Side-chain replacements in a minibinder against a MazG protein

The target, an Enterobacterales protein containing a putative MazG NTP pyrophosphohydrolase catalytic core: MNQKNDLNVIKYSIIDFAHTQNLSASNLQDEWQSNYQSDWNENLRKDMHSLCLEMELFQKALLEEDRTTQIAALVVARVRAMNLRNFFDDMFEDIEKMAGSEEFLWPKIPEGYEIPKHYNDPKK

The starting 65-residue minibinder: MNIDVNKLDSKQLKEVGVWAAGQIAPNYTTEEEAEDFIDYYTDEQLKPAVALMLQRVEEEAEAAQ

Modelled complex:
Amino acid sequence: MNQKNDLNVIKYSIIDFAHTQNLSASNLQDEWQSNYQSDWNENLRKDMHSLCLEMELFQKALLEEDRTTQIAALVVARVRAMNLRNFFDDMFEDIEKMAGSEEFLWPKIPEGYEIPKHYNDPKK
Amino acid sequence: MNIDVNKLDSKQLKEVGVWAAGQIAPNYTTEEEAEDFIDYYTDEQLKPAVALMLQRVEEEAEAAQ
């Protein structure tokens, strides 16, 4: 498996699923939580960088015993962390909708079912 | 941005904080969430934090040009 994270693979997998269910683009925009018009890789990169920046400030302030900057950095870092949490919560909600909604008519899992082994072949 | 957070009263400080948090948290989408976040802290904790958030708003606006 590729170790590089590509969140747009996740985004387009959800979009492709919606197409198989004949869901309109407006339904995906209006009834689903995530922003499918944005670049998820770039957003995650920026949001992670921003959180790290605040914690680097905190660490520098810790070394200098500057308690005012320490608390300022922590408060802002918590905002950055909440932003990341909300991004993943939206993704969690949409995946839950995919897996859990009765409208998609998922089959019962047959007794003794195993995932076909060809899915574990990283080369084709 | 030249807002002196030490000249803001408590209500003003919270209002600026709510606005600033909304600017730096793209997935932080509702005013209610920002208000709950800001109300968690005392004014003494908020003053330096709001000053830092305002600095980040300016920096990020400049980078996004």

The site is mostly helical. The target's Leu57, Ala72, Val75, Val76, Val79 and Met82 form a nonpolar surface, accompanied by charged Glu54, Arg78 and Arg80 and polar Asn83 and Asn86. The binder meets it with three helices and their connecting loops. All structures and binding effects here are model predictions, and experiments might show otherwise. Each round alters the parent sequence, meaning the best design so far.

Round 1. What happens with L52F and R56F, both in the binder's third helix? Prediction: The modelled interaction gets much weaker. Phe52 keeps the leucine's contacts with target Leu57, Ala72 and Val76 and adds Glu54. Arg56, however, forms a salt bridge with target Glu54, whereas Phe56 only grazes target Arg80. Losing that charge pair probably costs something, though the ring at 52 may share the blame.

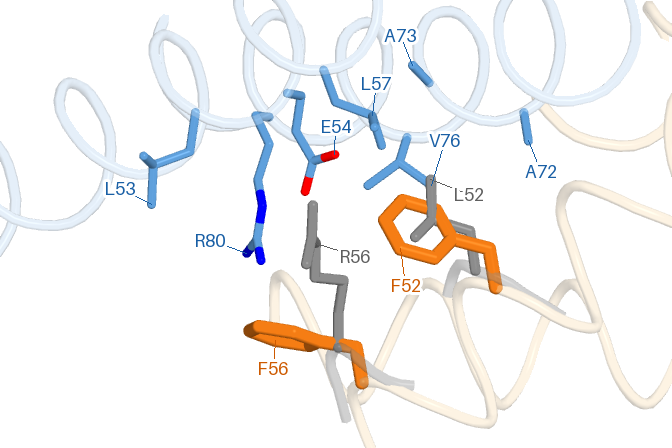
L52F and R56F beside target Glu54, Leu57, Val76 and Arg80, with old side chains gray, new ones orange and target residues blue. Dashes in these pictures mark polar contacts in a single prediction; the text counts only contacts that most of the models share.

Round 2. How does the binder fare with F37Q in its second helix and P48L in its third? Prediction: It is expected to be a weaker binder. Phe37 lies across target Val75, Arg78, Val79 and Met82. Gln37 hydrogen-bonds to that arginine but leaves both valines, plausibly a poor trade on a nonpolar patch. Leu48 adds target Ala72 to the proline's Thr68 contact, while binder Leu52 loses Ala72.

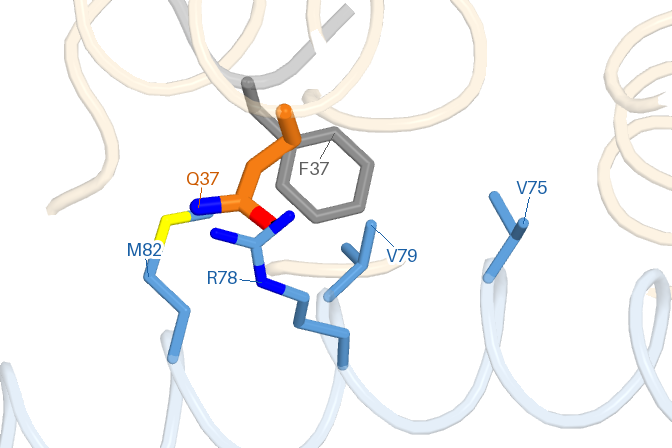
F37Q with target Val75, Arg78, Val79 and Met82.

Round 3. What about F37Y and P48I at the same positions? Prediction: The pair is predicted to destabilize the complex greatly. Tyr37 hydrogen-bonds to the backbone of target Val75 but stops packing against Val75 and Met82, so accommodating its hydroxyl may displace the ring. Ile48 touches target Thr68 and Ala72, and its branched side chain could also disturb the helix.

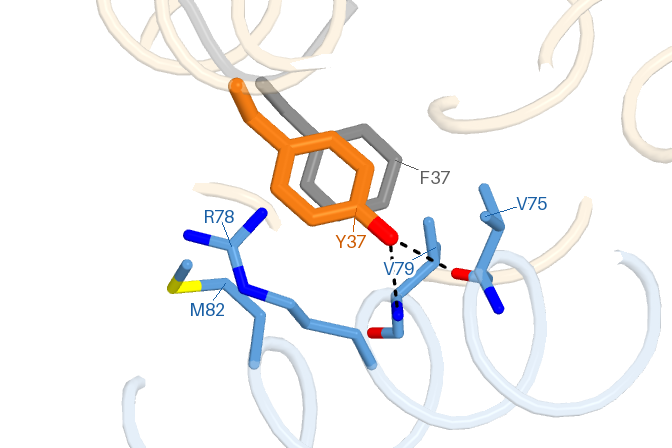
F37Y with target Val75, Arg78, Val79 and Met82.

Round 4. What do A49V and L52W do in the third helix? Prediction: A much weaker binder is expected. Val49 touches target Val75, as alanine does. Trp52 keeps target Ala72 but exchanges Leu57 and Val76 for Ile71 and Val75. Binder Phe37, Pro48 and Met53 also lose contacts, suggesting that the added bulk shifts the fit.

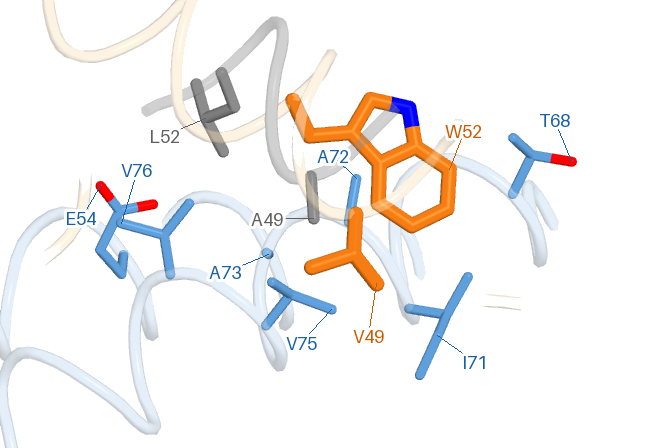
A49V and L52W with target Ile71, Ala72, Val75 and Val76.

Round 5. How do N27R, in the loop after the first helix, and M53Y, in the third helix, affect binding? Prediction: The modelled interaction gets weaker. Asn27 only brushes target Asn83, while Arg27 reaches target Asn43 and forms a salt bridge with Asp47. Tyr53 extends the methionine's contact with target Val76 to Val75 and Val79. These apparent gains do not explain the result.

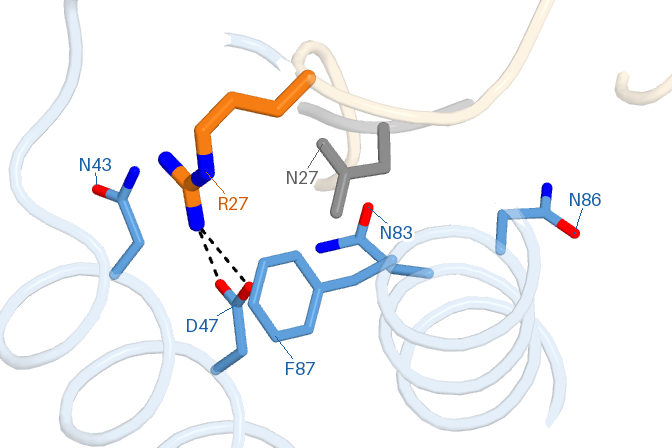
N27R with target Asn43, Asp47 and Asn83.

Round 6. What follows from P48M and L52Y in the third helix? Prediction: These replacements are predicted to destabilize the complex. Met48 gives up target Thr68 and scarcely reaches Ile71. Tyr52, like tryptophan, abandons target Leu57 and Val76 for Ile71 and Val75, and binder Tyr41 loses its hydrogen bond to target Arg78. Leucine's shape seems to suit this spot better than a ring's.

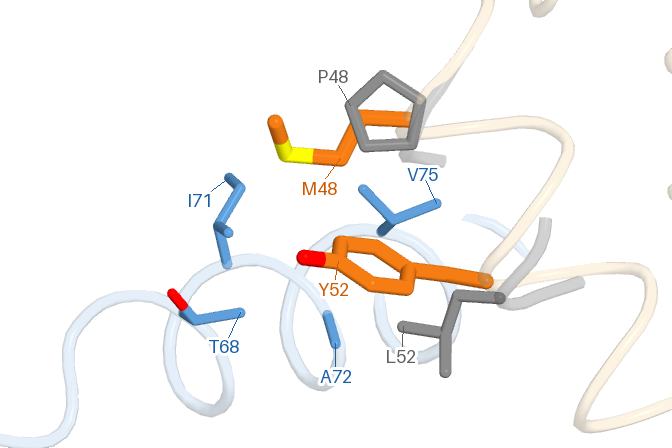
P48M and L52Y with target Thr68, Ile71, Ala72 and Val75, the old binder laid onto the new pose.

Round 7. What is the effect of E33Q in the second helix with M53L in the third? Prediction: This design is expected to be a stronger binder, and it becomes the parent sequence. Glu33 only skims target Asn86, whereas Gln33 rests against target Met82, where a neutral side chain may be easier to accommodate. Leu53 keeps the methionine's contact with target Val76 using a less flexible, helix-friendly side chain. Either replacement could be responsible.

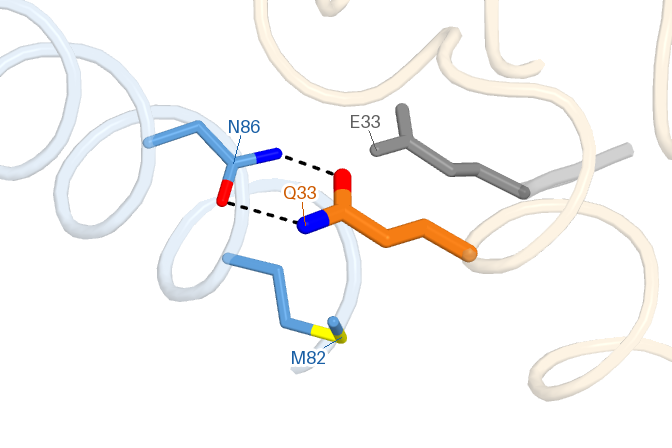
E33Q with target Met82 and Asn86.

Round 8. How does the parent sequence respond to the loop replacements A25V and Y28F? Prediction: Its modelled interaction gets weaker. Val25 adds target Val79 and Arg80 to the alanine's Asn83 contact. Phe28 keeps target Met82 but loses the tyrosine's contact with Val79. The missing hydroxyl might matter, but it has no target hydrogen bond in the parent sequence, so the cause is uncertain.

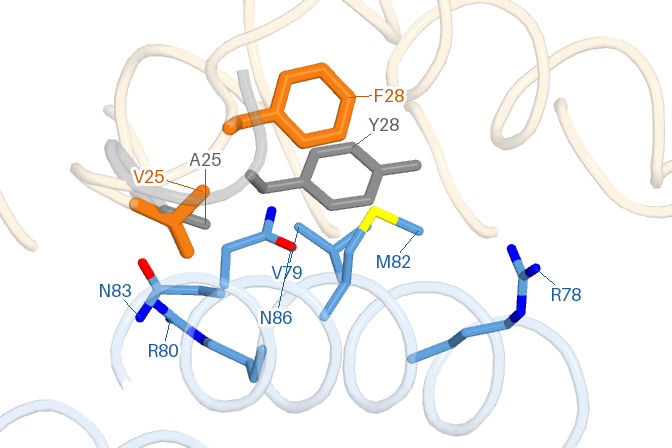
A25V and Y28F with target Val79, Arg80, Met82 and Asn83.

Round 9. Where do F37L and R56Y lead? Prediction: A weaker binder is expected. Leu37 touches target Arg78, Val79 and Met82 but loses Val75. Tyr56 packs against target Glu54 and Val76, turning the Glu54 salt bridge into a neutral hydrogen bond, which probably offers less. The loop also rearranges, with binder Tyr28 taking over from Asn27 at target Asn86.

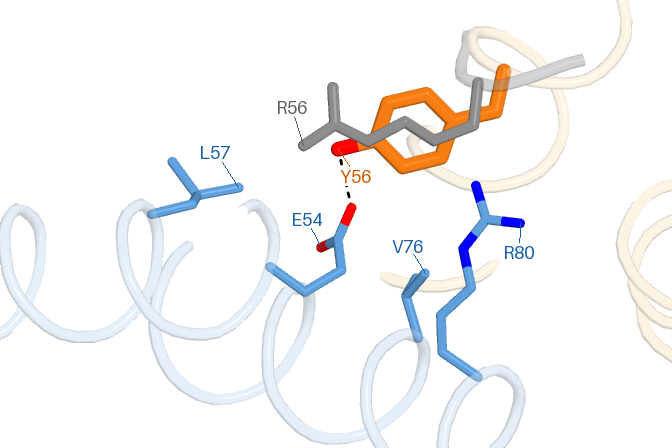
R56Y with target Glu54, Val76 and Arg80.

Round 10. What happens when the third helix receives L52P and L53K? Prediction: They are predicted to destabilize the complex severely, and no reliable bound arrangement emerges. In the parent sequence both leucines cover target Val76, and Leu52 also meets target Leu57 and Ala72. Proline likely disrupts the helix, while lysine would bring a charge to a nonpolar surface.

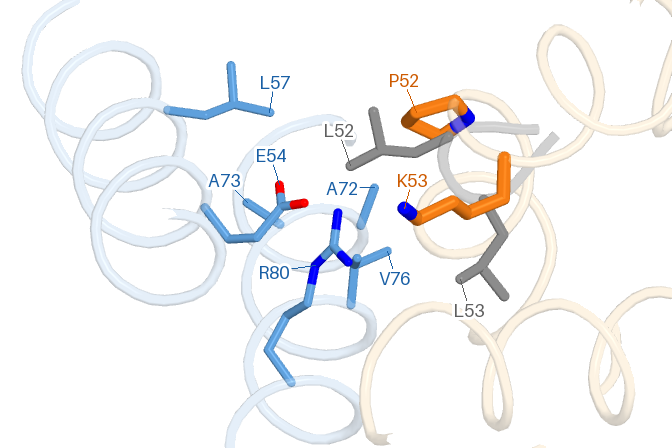
L52P and L53K with target Leu57, Ala72 and Val76, the variant laid onto the earlier design's pose.

Round 11. How do N27T in the loop and R56N in the third helix compare with the parent sequence? Prediction: The modelled interaction gets weaker. Thr27 gains a hydrogen bond to target Asn83 but drops the backbone one to Asn86. Asn56 hydrogen-bonds to target Glu54 and Arg80. This removes the arginine's repulsion with Arg80 but also its salt bridge with Glu54, which may be worth more.

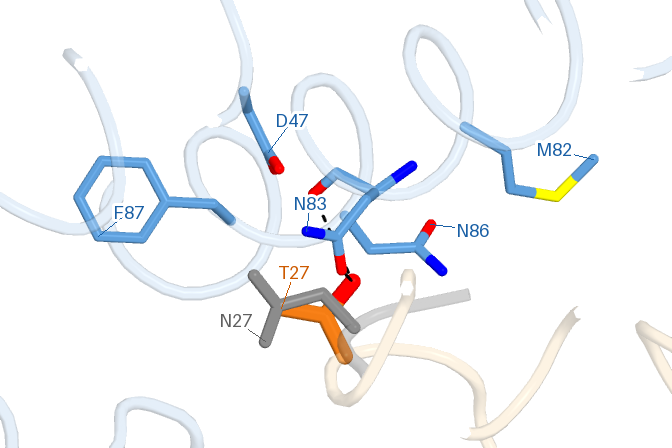
N27T with target Asn83 and Asn86.

Round 12. What results from combining A25V with Q33E, which restores the starting glutamate? Prediction: The variant is expected to be a weaker binder. Val25 keeps target Asn83 and adds Val79, and Glu33 keeps target Met82 and hydrogen-bonds to Asn86. The contacts offer no explanation, although a cost for placing charge beside Met82 would agree with round 7.

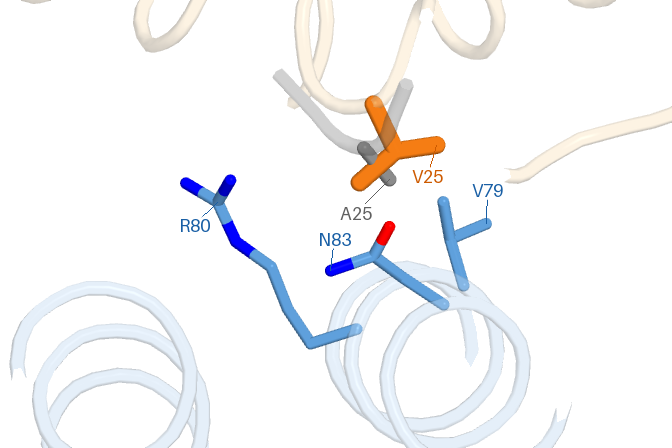
A25V with target Val79, Arg80 and Asn83.

Round 13. What do Q33L in the second helix and Y41Q in the following loop bring? Prediction: The modelled interaction gets far weaker. Leu33 leaves target Met82 and hardly reaches Val79, so being uncharged does not appear sufficient here. Gln41 still touches target Val75, but a flexible amide probably covers that valine less well than the tyrosine ring.

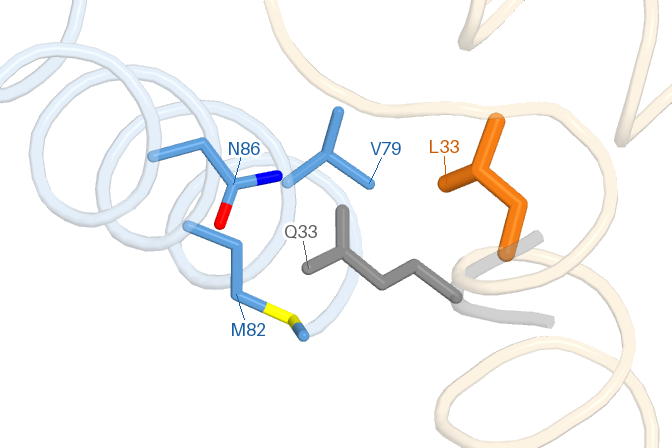
Q33L with target Val79, Met82 and Asn86.

Round 14. How does the design fare with A21G and I24F in its first helix? Prediction: Together they are predicted to destabilize the complex. Gly21 loses most of the alanine's contact with target Val79 and may loosen the helix. Phe24 reaches that valine and retains the isoleucine's packing and backbone hydrogen bond with target Arg80. Binder Asn27 meanwhile loses its backbone hydrogen bond to target Asn86.

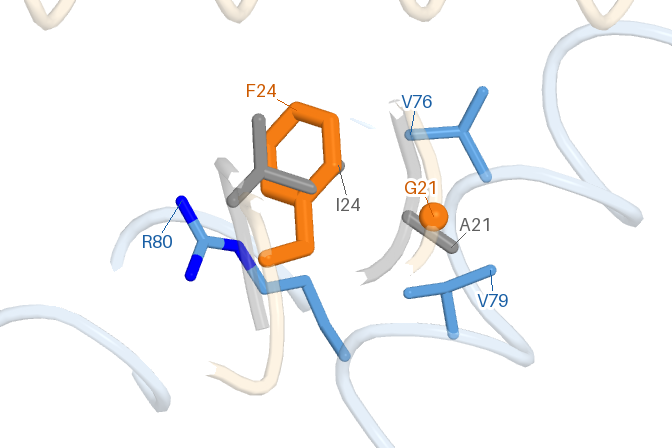
A21G and I24F with target Val76, Val79 and Arg80.

Round 15. What about I24L and P26V, where the first helix meets the loop? Prediction: This is expected to be a much weaker binder. Leu24 still lies against target Arg80 but loses the backbone hydrogen bond. Pro26 brushes target Asn83, while Val26 has no lasting target contact. Binder Asn27 releases target Asn83 and Asn86 as binder Tyr28 moves to Asn43, Asn86 and Phe87. Proline may matter mainly by shaping the loop.

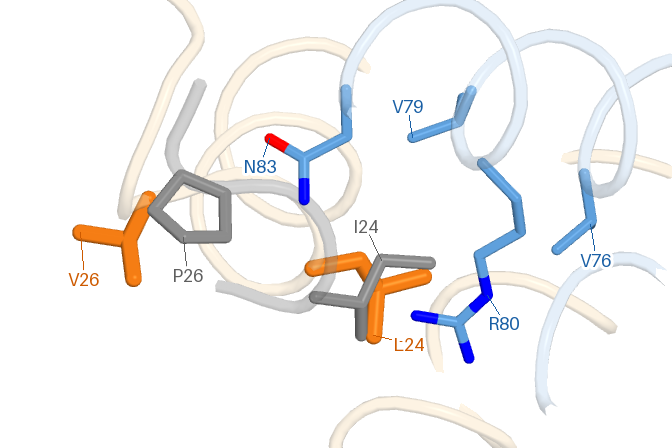
I24L and P26V with target Val79, Arg80 and Asn83.

Round 16. What is the effect of R56F and E60L in the third helix? Prediction: The modelled interaction gets drastically weaker, leaving no trustworthy picture of the complex. In the parent sequence, Arg56 pairs with target Glu54 and Glu60 with target Arg80. Nonpolar side chains can form neither salt bridge, which likely leaves both target charges without partners.

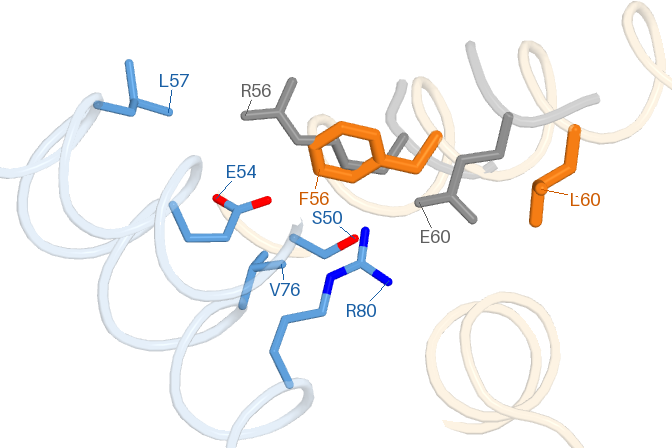
R56F and E60L with target Glu54, Leu57, Val76 and Arg80.

Round 17. What comes of A25V in the loop with A34L in the second helix? Prediction: The pair is predicted to stabilize the complex and is carried forward. Val25 touches target Asn83, as alanine does. Ala34 has no lasting target contact, and Leu34 only grazes target Val79 and Met82. Binder Tyr28 gains hydrogen bonds to target Asn43 and Asn86 and packs against Phe87, while binder Ala21, Ile24 and Asn27 lose contacts. Leu34 may support the fit indirectly, but neither replacement is tested alone. A25V also appears in two losing rounds and similar Tyr28 contacts in two others, so neither guarantees a gain.

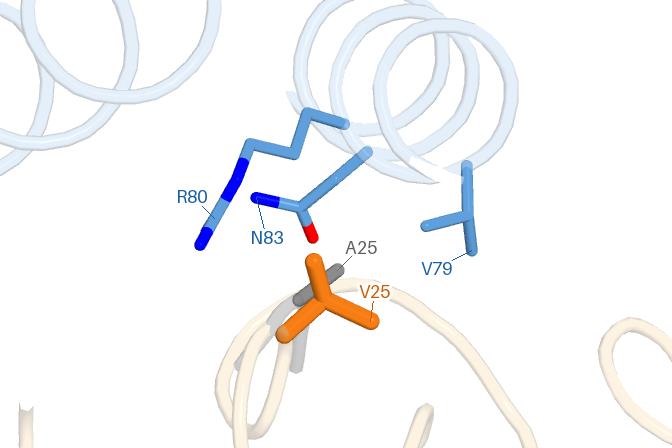
A25V with target Val79, Arg80 and Asn83.

The best design overall comes from round 17, carries A25V, E33Q, A34L and M53L, and is expected to be a stronger binder than the start: MNIDVNKLDSKQLKEVGVWAAGQIVPNYTTEEQLEDFIDYYTDEQLKPAVALLLQRVEEEAEAAQ

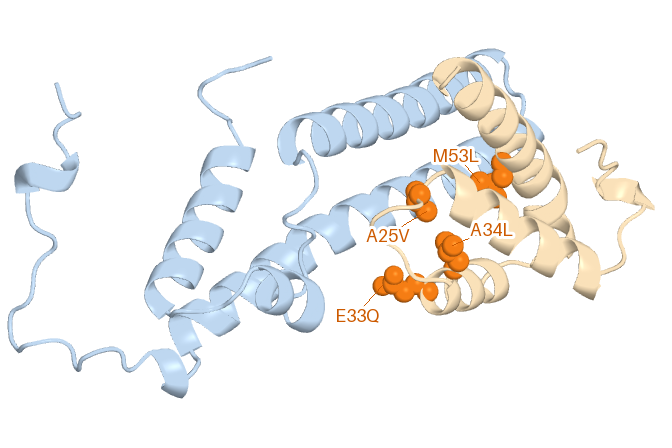
The final complex, with the target pale blue, the binder pale orange and side chains that differ from the start as orange spheres.

What does this target want from a binder? Every round changes two residues, so single-position preferences are inferences. The predictions favor a closely fitted nonpolar core: binder Phe37 across target Val75, Arg78, Val79 and Met82, binder Tyr41 against target Val75 and Arg78, and binder leucines at 52 and 53 over target Val76. Compact Pro48 and Ala49 on the binder suit target Thr68 and Val75. Beside that core they favor complementary charges, binder Arg56 for target Glu54 and binder Glu60 for target Arg80.

Toward the target's Asn83 and Asn86, the predictions favor hydrogen-bonding partners, supplied by binder Tyr28, Thr29 and Gln33. They also favor keeping the binder's Ile24 and Pro26, with Val25 and Leu34 introduced together. They disfavor rings at binder positions 52 and 53, proline or charge in that nonpolar stretch, smaller or more polar side chains at 37, and loss of the salt bridges. Extra contacts alone are a poor guide to predicted binding.